The target is methylated-DNA--protein-cysteine methyltransferase from bacteria.

Target sequence: MSQLCYDIFDSPIGILTIVADTDALCRVMLPSNDHTTKEHECWHYAPSTTLLKQARTQLLDYLHGELHTFSLPLRPQGTPFQCAVWKALAHISFGQTWSYAKLAAHIGRPSASRAVGAANARNPLPIVLPCHRVIGSNGALTGFNGGLHIKRSLLYLEGTKPTHTCKTIMTS

Starting nanobody, numbered sequentially along the chain: QLQLVESGGGLVQAGGSMRLSCAASGSISTELIGWHRQAPGKQRELVAAINGARTNYDDSVKGRFTISRDNTKNTVYLQMNSLKVEDTAVYYCARFSLALGEYDYWGQGTQVTVSS

Computed backbone of the complex, before any changes:
Amino acid sequence: MSQLCYDIFDSPIGILTIVADTDALCRVMLPSNDHTTKEHECWHYAPSTTLLKQARTQLLDYLHGELHTFSLPLRPQGTPFQCAVWKALAHISFGQTWSYAKLAAHIGRPSASRAVGAANARNPLPIVLPCHRVIGSNGALTGFNGGLHIKRSLLYLEGTKPTHTCKTIMTS
Amino acid sequence: QLQLVESGGGLVQAGGSMRLSCAASGSISTELIGWHRQAPGKQRELVAAINGARTNYDDSVKGRFTISRDNTKNTVYLQMNSLKVEDTAVYYCARFSLALGEYDYWGQGTQVTVSS
């Protein structure tokens, strides 16, 4: 089954779009993404689908600080390397962060930190696959699909204190 | 537009206790609210934050300060125990906007002075 269904809903970070096939969640689109793309024309609007309702509920519960672990079937599409990176993201617990180097080592590619960063930035399921939990070794925020302000918000929601960005923002 | 008003500050002896209140003009049940402080000659710093049932504290206040929320009164509290002279500051409450990635609504502040 290859028909794609979608829902669009308001959230504390802005409008989200979620896309699923019959069995799994395929995409989460953040407010900075184009929610009116030509791909949308091929998707079926189906907000009452059981899987999309589950995904919407869990995303909203997470953004309200009430859910820490997602329980959803996922089907991210990409190269074998990208999928290895995205699968590894699931090992980073709520409120924890990894460096790009640690993520690269975890997938058995310790010299590939830059390529891991590029794959992390192309994550089709942000929030659910926690690419926002990967930061530079010095605490710098880099490489996030939805823009660095959303990455900062997700880390703040989780209680993470990014050393360089957090203090600068709070004093301004 | 959300408005935040701090109260409860004043003079207290070292080792004493004090409770600050942050009254909001609207519902805060799902808001991320933080207490900040600015000591003389220093930069403003986050002291404690509350989001849903979760709380977070700066290391300098852990075990001494407790942040809490009363949703029926739209009020966030900071209970400060075992106060030290270095806790002397203007205390501000603020709302963190997840959409903007920054604190965007600030109260006017309340002075806390801890005397030795």
């Amino acid at each position: 089954m290859s028909q794609l269904c979608y829902d669009i809903f308001d959230s504390p970070i802005g409008i989200l779009t979620i896309v699923a096939d019959t069995d799994a969640l395929c995409r989460v689109m953040l407010p900075s993404n184009d929610h009116t793309t030509k791909e949308h024309e091929c998707w079926h609007y189906a907000p009452s689908t059981t899987l999309l309702k589950q995904a919407r509920t869990q995303l909203l519960d997470y953004l309200h600080g009430e859910l820490h672990t997602f329980s959803l079937p996922l089907r991210p599409q990409g190269t074998p390397f990208q999928c290895a990176v995205w699968k590894a993201l699931a090992h980073i617990s709520f409120g924890q962060t990894w460096s790009y180097a640690k993520l690269a080592a975890h997938i058995g590619r310790p010299s590939a930190s830059r390529a891991v960063g590029a794959a992390n930035a192309r994550n089709p399921l942000p929030i659910v696959l926690p690419c926002h939990r990967v930061i530079g070794s010095n605490g710098a925020l880099t490489g996030f699909n939805g823009g660095l302000h959303i990455k900062r918000s997700l880390l703040y929601l989780e209680g993470t204190k990014p050393t360089h960005t957090c203090k600068t923002i709070m004093t301004s | 537009q959300l408005q935040l008003v701090e109260s409860g500050g004043g003079l207290v002896q070292a080792g004493g206790s004090m409770r600050l209140s942050c009254a909001a003009s609207g519902s805060i049940s799902t808001e991320l609210i933080g207490w900040h402080r600015q000591a003389p000659g220093k930069q403003r710093e986050l002291v404690a934050a509350i989001n849903g049932a979760r709380t977070n504290y700066d290391d300098s206040v852990k075990g001494r300060f407790t942040i809490s929320r009363d949703n029926t009164k739209n009020t966030v509290y900071l209970q400060m125990n075992s106060l030290k002279v270095e806790d002397t500051a203007v205390y501000y409450c603020a709302r963190f906007s997840l959409a903007l990635g920054e604190y965007d609504y600030w109260g006017q502040g309340t002075q806390v002075t801890v005397s030795s």

All structures and binding outcomes here are computer predictions, with none measured experimentally.

Q: What does F96H+L98I, in the binder's CDR3, do to the starting design?

A: It is predicted to destabilize the complex greatly, so the starting design remains the reference. There, binder Phe96 rests on Ser153 and Tyr156 of a target helix, while binder Leu98 fits against target Pro12, Ser153 and Leu157. The variant cannot be placed reliably. A more polar ring or a differently branched side chain may spoil this packing.

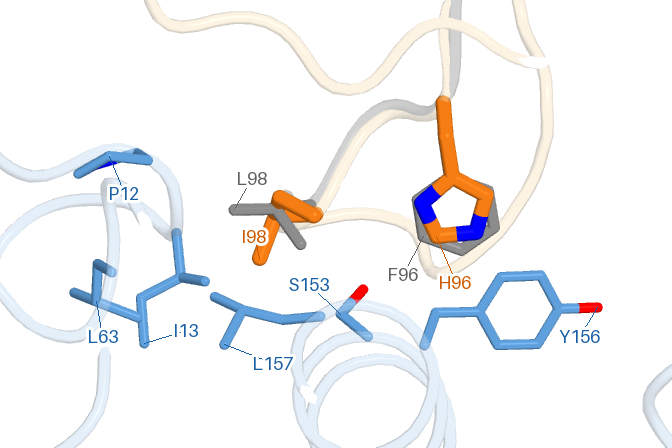
F96H+L98I is overlaid on the reference pose near target Pro12, Ser153, Tyr156 and Leu157, with old side chains gray, new ones orange and target residues blue. In every panel, a dashed line is a polar contact in that particular model; the text follows the consensus of the predictions, so the two can differ.

Q: How does N51D+Y103W, spanning CDR2 and CDR3, fare?

A: It is computed to be unfavorable and is dropped. Binder Tyr103 lies against target Tyr156, which the bulkier tryptophan only grazes. Binder Asn51 brushes target His64, Gly65 and Leu157, but the charged aspartate reaches only Leu157. Binder Thr30 also loses its packing against target His64.

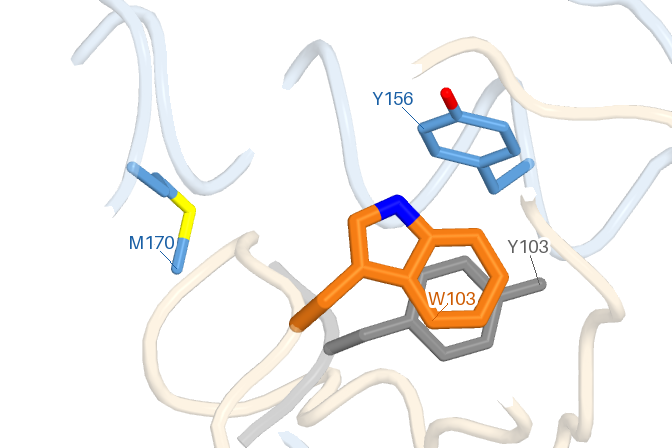
Y103W is shown with target Tyr156 and Met170.

Q: What follows from R54P+F96L, also in CDR2 and CDR3?

A: Predicted stability is about the same, and the reference stays. Proline gives up binder Arg54's packing against target His68 and Phe94 and its hydrogen bond to the target Glu158 backbone. Binder Leu96 keeps target Tyr156 but loses Ser153, while binder Asn56 gains contact with target Gly159. Arg54 therefore seems dispensable, unless the other differences offset its loss.

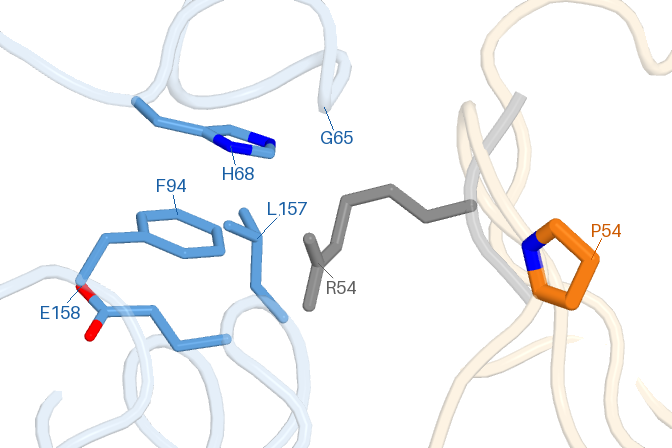
R54P appears beside target His68, Phe94 and Glu158.

Q: What about F96M+G101N in CDR3?

A: The pair is computed to be highly unfavorable and is discarded. In the reference, binder Gly101 hydrogen-bonds through its backbone to target Arg152 and Ser153. The variant has no dependable pose, but an added side chain might crowd the helix, or flexible methionine might replace the binder's Phe96 ring poorly.

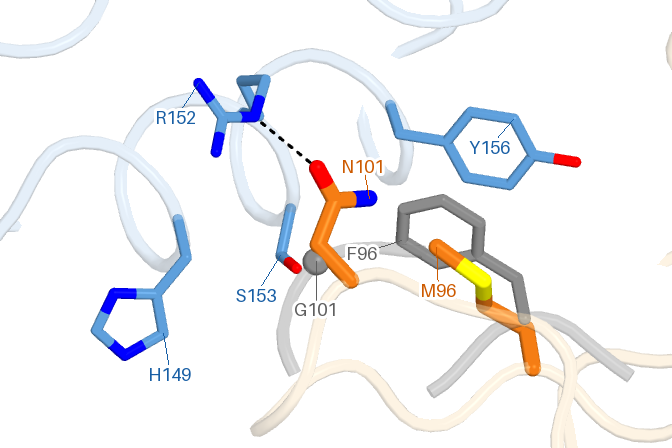
F96M+G101N is drawn with target Arg152, Ser153 and Tyr156.

Q: How does T30S+L98I, in CDR1 and CDR3, compare?

A: It is predicted to destabilize the complex severely and is not kept. No convincing arrangement emerges. Serine removes a methyl group from binder Thr30, which sits against target His64. Both variants containing L98I fare badly, suggesting that leucine's shape matters, although that change is never tested alone.

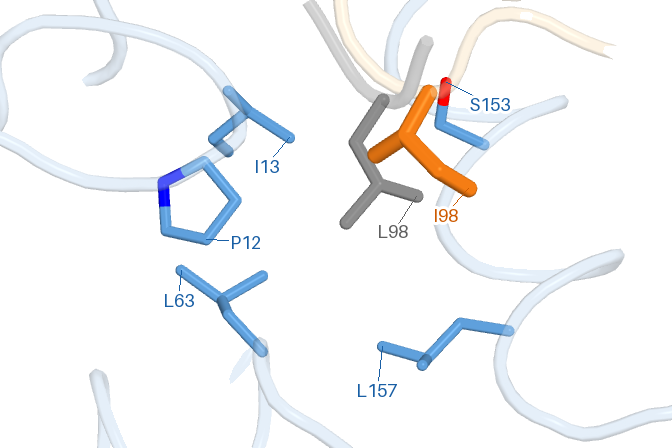
L98I is shown among target Pro12, Ile13, Ser153 and Leu157.

Q: What happens with L32F+F96Y, in the same two loops?

A: This variant is predicted to stabilize the complex and becomes the reference. Binder Leu32 packs against target Tyr156, and the larger phenylalanine reaches Leu157 as well. Binder Tyr96 retains the contacts with target Ser153 and Tyr156. Binder Gly52 gains a backbone-to-backbone hydrogen bond with target His64, while binder Gly101 loses its bond to target Arg152. Fuller coverage of the helix's hydrophobic surface plausibly explains the gain.

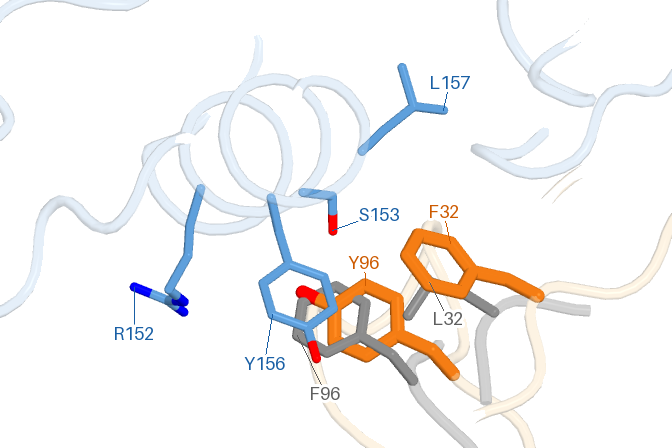
L32F+F96Y is drawn beside target Ser153, Tyr156 and Leu157.

Q: What is the effect of F32M+S97I, in CDR1 and CDR3?

A: It is computed to be strongly unfavorable, so the reference holds. Methionine removes the binder ring covering target Tyr156 and Leu157, and isoleucine adds bulk where binder Ser97 only skims target Ser153. Either could disturb the fit, but there is no trustworthy pose to inspect.

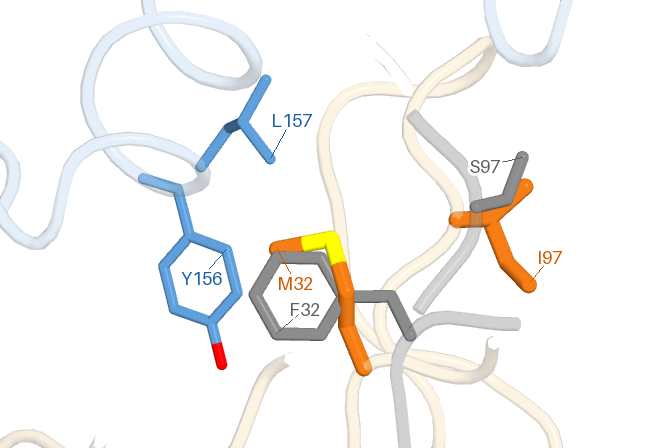
F32M+S97I appears with target Tyr156 and Leu157.

Q: And N51V+L98N, in CDR2 and CDR3?

A: These changes are predicted to destabilize the complex greatly and are dropped. The binder finds no reliable placement. Its Asn51 makes only light contacts in the reference, so the likelier cause is putting polar asparagine where binder Leu98 meets the nonpolar Pro12 and Leu157 of the target.

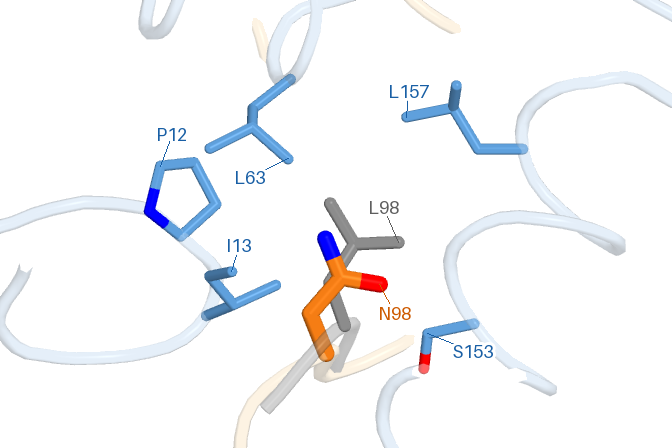
L98N is overlaid on the reference pose near target Pro12, Ser153 and Leu157.

Q: What does F32V+A99M do in CDR1 and CDR3?

A: Computed to be very unfavorable, it leaves the reference in place. Binder Val32 touches target Tyr156 but loses Leu157. Binder Met99 keeps alanine's backbone bond to target Pro12 and its packing against Ile13. Binder Gly52 loses its bond to target His64, as binder Gly101 regains its bond to target Arg152. This reversal of the earlier contact shifts suggests that the ring at position 32 matters, though methionine may also carry a cost.

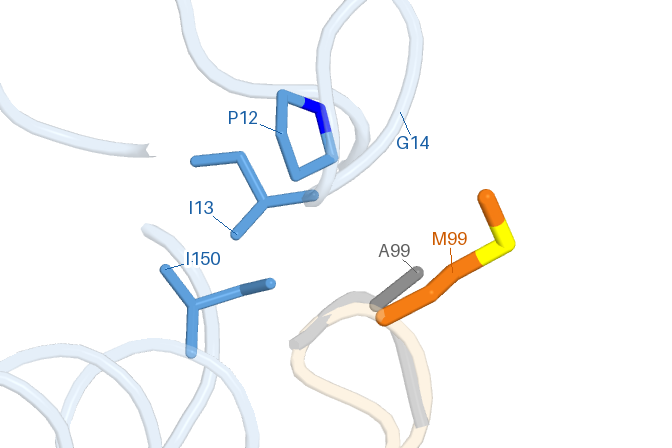
A99M is shown beside target Pro12, Ile13, Gly14 and Ile150.

Q: What comes of R54P+Y96P, in CDR2 and CDR3?

A: The pair is predicted to destabilize the complex severely and is set aside, with no credible pose. Proline replaces both binder Arg54, which contacts target Phe94 and Glu158, and binder Tyr96, which covers target Ser153 and Tyr156. Since R54P is tolerated alongside F96L, suspicion falls on Pro96, which removes the aromatic ring and constrains the backbone at the base of CDR3.

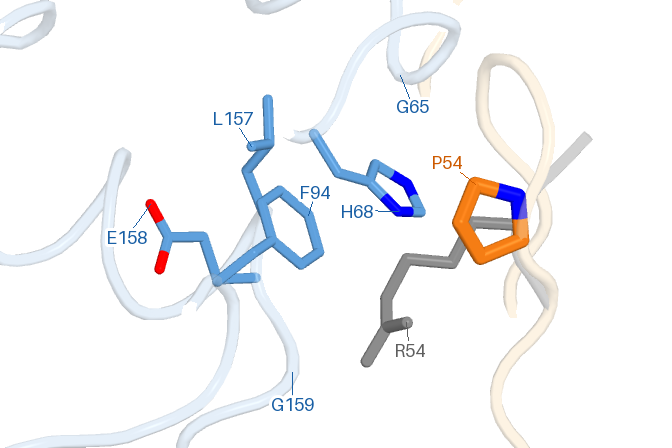
R54P is overlaid on the reference pose near target His68, Phe94 and Glu158.

Q: How does T55I+Y96F, in CDR2 and CDR3, turn out?

A: It is computed to be roughly neutral and is not adopted. Binder position 55 has no lasting target contact with either side chain, and Phe96 covers target Ser153 and Tyr156 as tyrosine does. The hydroxyl seems to add little here, which points to L32F as the main source of the earlier gain.

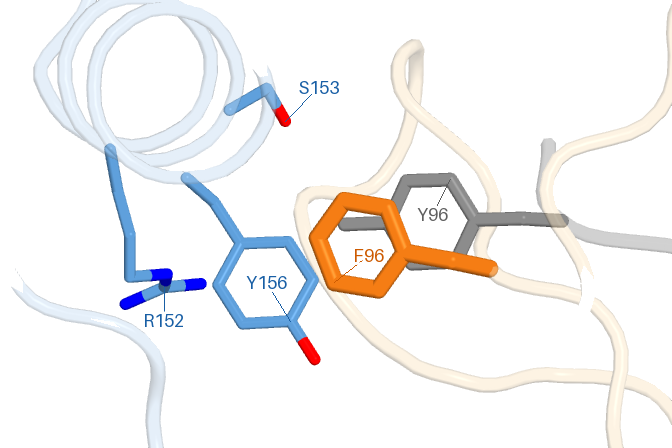
Y96F is drawn with target Arg152, Ser153 and Tyr156.

Q: What does G52D+N56S do within CDR2?

A: The changes are computed to be unfavorable, and the reference stands. Binder Gly52's backbone bond to target His64 disappears, and aspartate makes no persistent contact in its place. Binder position 56 only brushes target Gly159 either way. Elsewhere, binder Ala53 gains packing against target Gly65, binder Arg54 bonds to the target Leu157 backbone, and binder Asp58 forms a salt bridge with target Lys161. These additions apparently do not offset the loss at His64 and a lost hydrogen bond between binder Tyr103 and target Tyr156.

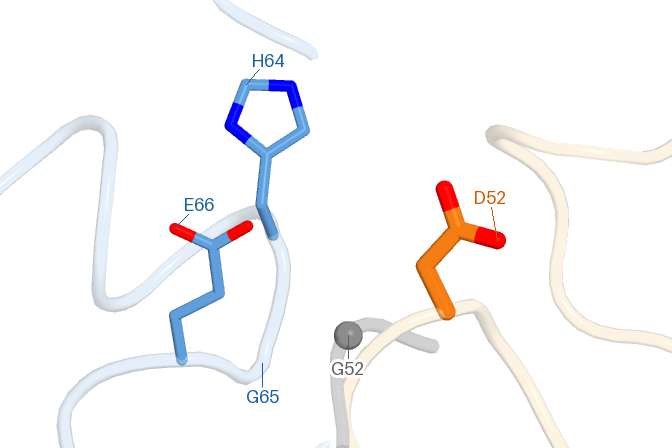
G52D appears near target His64, Gly65 and Glu66.

Q: How does T30N+A53Y, in CDR1 and CDR2, compare?

A: It is predicted to destabilize the complex and is not kept. Binder Asn30 rests on target His64 as threonine does. Binder Ala53 only skims target Gly65 and Glu66, whereas tyrosine packs against Glu66. The pose shifts: binder Phe32 now meets target His64, binder Asn51 bonds to the target Tyr156 backbone, and binder Gly101 bonds to target Arg152. Binder Gly52, however, loses its bond to target His64, so making room for the large ring may displace CDR2.

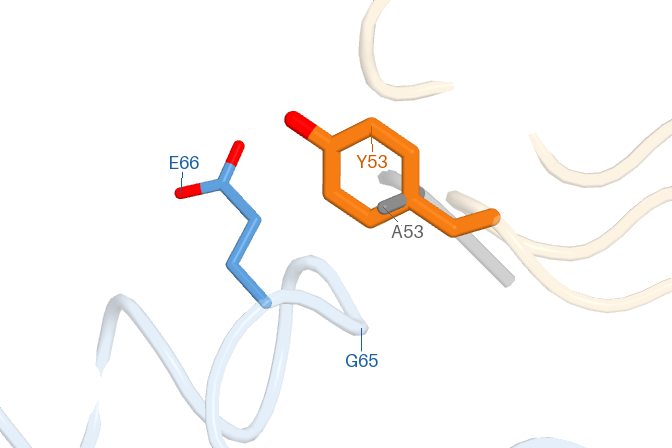
A53Y is shown with target Gly65 and Glu66.

Q: What about T30V+Y103N, in CDR1 and CDR3?

A: Computed to be highly unfavorable, this variant is discarded. Binder Tyr103 both packs against target Tyr156 and hydrogen-bonds to it, while the shorter asparagine has no sustained target contact. Binder Val30 also sits more loosely on target His64 than threonine does. A salt bridge from binder Asp58 to target Lys161 and a bond from binder Gly101 to target Arg152 appear, but seem poor compensation.

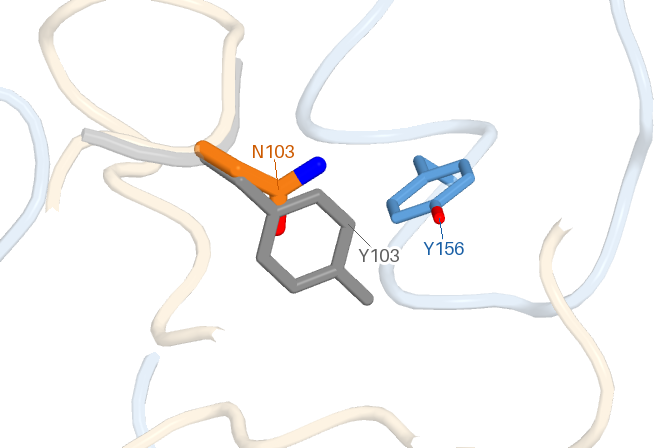
Y103N is drawn beside target Tyr156.

Q: What follows from N51L+A53S in CDR2?

A: The pair is computed to be favorable, and the variant becomes the reference. Where binder Asn51 only grazes the target, leucine packs against target His64, Gly65 and Leu157. Binder Ser53 turns alanine's light touch into a hydrogen bond from its backbone to target Glu66. Binder Arg54 also gains packing against target His68 and a bond to the Leu157 backbone. A nonpolar side chain probably fills the space between the two target helices and helps seat the loop, though neither change is tested alone.

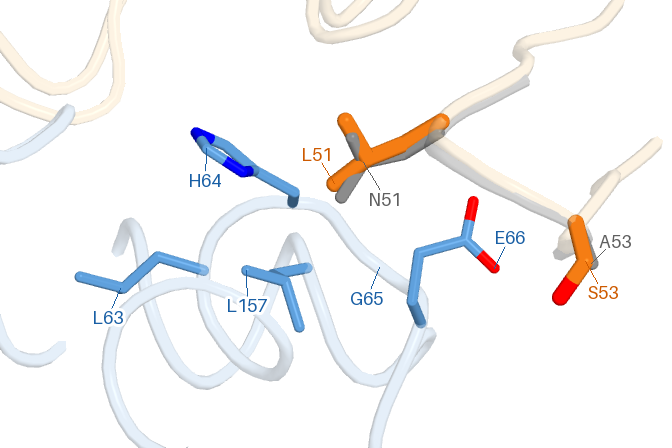
N51L+A53S appears with target His64, Gly65, Glu66 and Leu157.

Q: How does L51I+Y96S, in CDR2 and CDR3, fare?

A: It is predicted to destabilize the complex greatly and is dropped. Isoleucine branches closer to the backbone than leucine and may fit target His64, Gly65 and Leu157 less well. Serine removes the binder ring that covers target Ser153 and Tyr156 and, in this reference, also hydrogen-bonds to Ser153. With no reliable pose, the two effects cannot be separated.

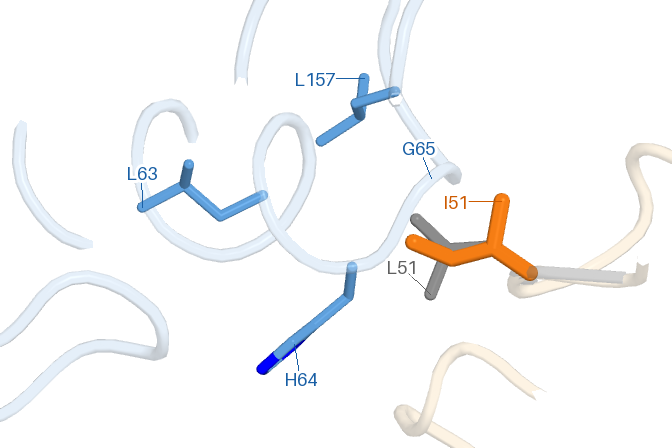
L51I is overlaid on the reference pose near target Leu63, His64, Gly65 and Leu157.

Q: What happens with G101R+Y103I in CDR3?

A: The outcome is computed to be strongly unfavorable, so the reference stays. Binder Gly101 lies close to target His149, Arg152 and Ser153, where arginine could bring crowding and charge repulsion. Isoleucine lacks the ring and hydroxyl that binder Tyr103 offers target Tyr156. Both explanations are tentative, because the variant's placement is uncertain.

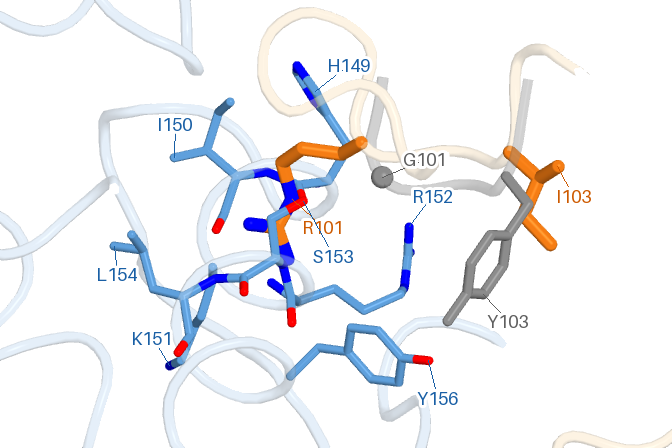
G101R+Y103I is overlaid on the reference pose near target His149, Arg152, Ser153 and Tyr156.

Q: What is the effect of G52I+L100K, in CDR2 and CDR3?

A: It is predicted to destabilize the complex severely and is not adopted. Binder Ile52 packs against target His64 but forfeits glycine's backbone bond. Its neighbors suffer too: binder Leu51 trades target His64 and Gly65 for Tyr156, and binder Ser53 loses its bond to target Glu66. Binder Lys100, like leucine, only skims target His149, adding a light touch on Arg152, to which binder Gly101 bonds again. The disturbance of CDR2 looks the likelier cause.

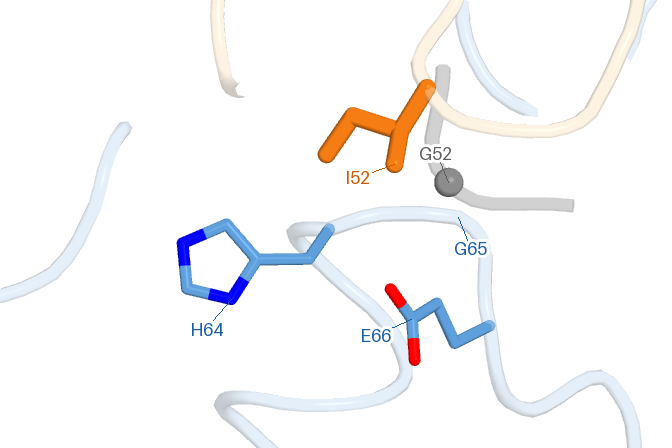
G52I is shown beside target His64, Gly65 and Glu66.

The best design overall carries L32F+N51L+A53S+F96Y. It is predicted to form a far more stable complex than the starting nanobody, and its interface is modelled with confidence.

Final sequence: QLQLVESGGGLVQAGGSMRLSCAASGSISTEFIGWHRQAPGKQRELVAAILGSRTNYDDSVKGRFTISRDNTKNTVYLQMNSLKVEDTAVYYCARYSLALGEYDYWGQGTQVTVSS

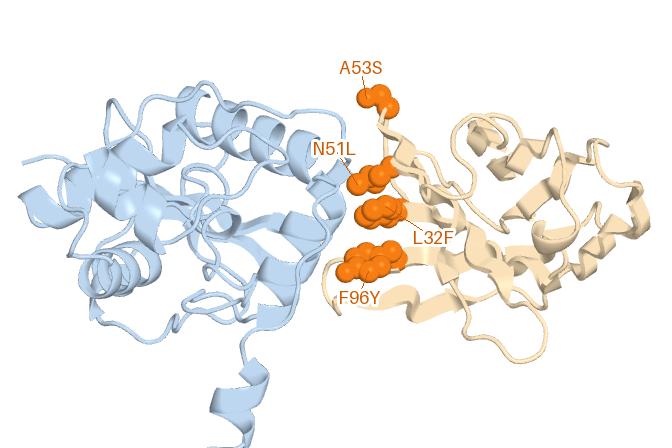
The whole final complex is shown with the target pale blue, the binder pale orange and the side chains of L32F+N51L+A53S+F96Y as orange spheres.

The predictions favor a binder that covers the target helix at Ser153, Tyr156 and Leu157 with aromatic and nonpolar side chains. On the binder, that means phenylalanine at 32, tyrosine at 103, and tyrosine or phenylalanine at 96, where leucine also seems tolerable. Binder Leu98 links this helix to target Pro12, and binder Ala99 holds the target loop at Pro12 and Ile13. Around target His64, Gly65 and Glu66, the favored binder residues are threonine at 30, leucine at 51, glycine at 52 and a small residue such as serine at 53. Binder Arg54 adds contacts but appears replaceable.

Because changes come in pairs, the warnings are inferences. The predictions argue against isoleucine or asparagine at binder position 98, valine or methionine at 32, and histidine, methionine, proline or serine at 96. They also disfavor replacing binder Tyr103, placing a bulky ring at 53, or adding side chains at Gly52 and Gly101.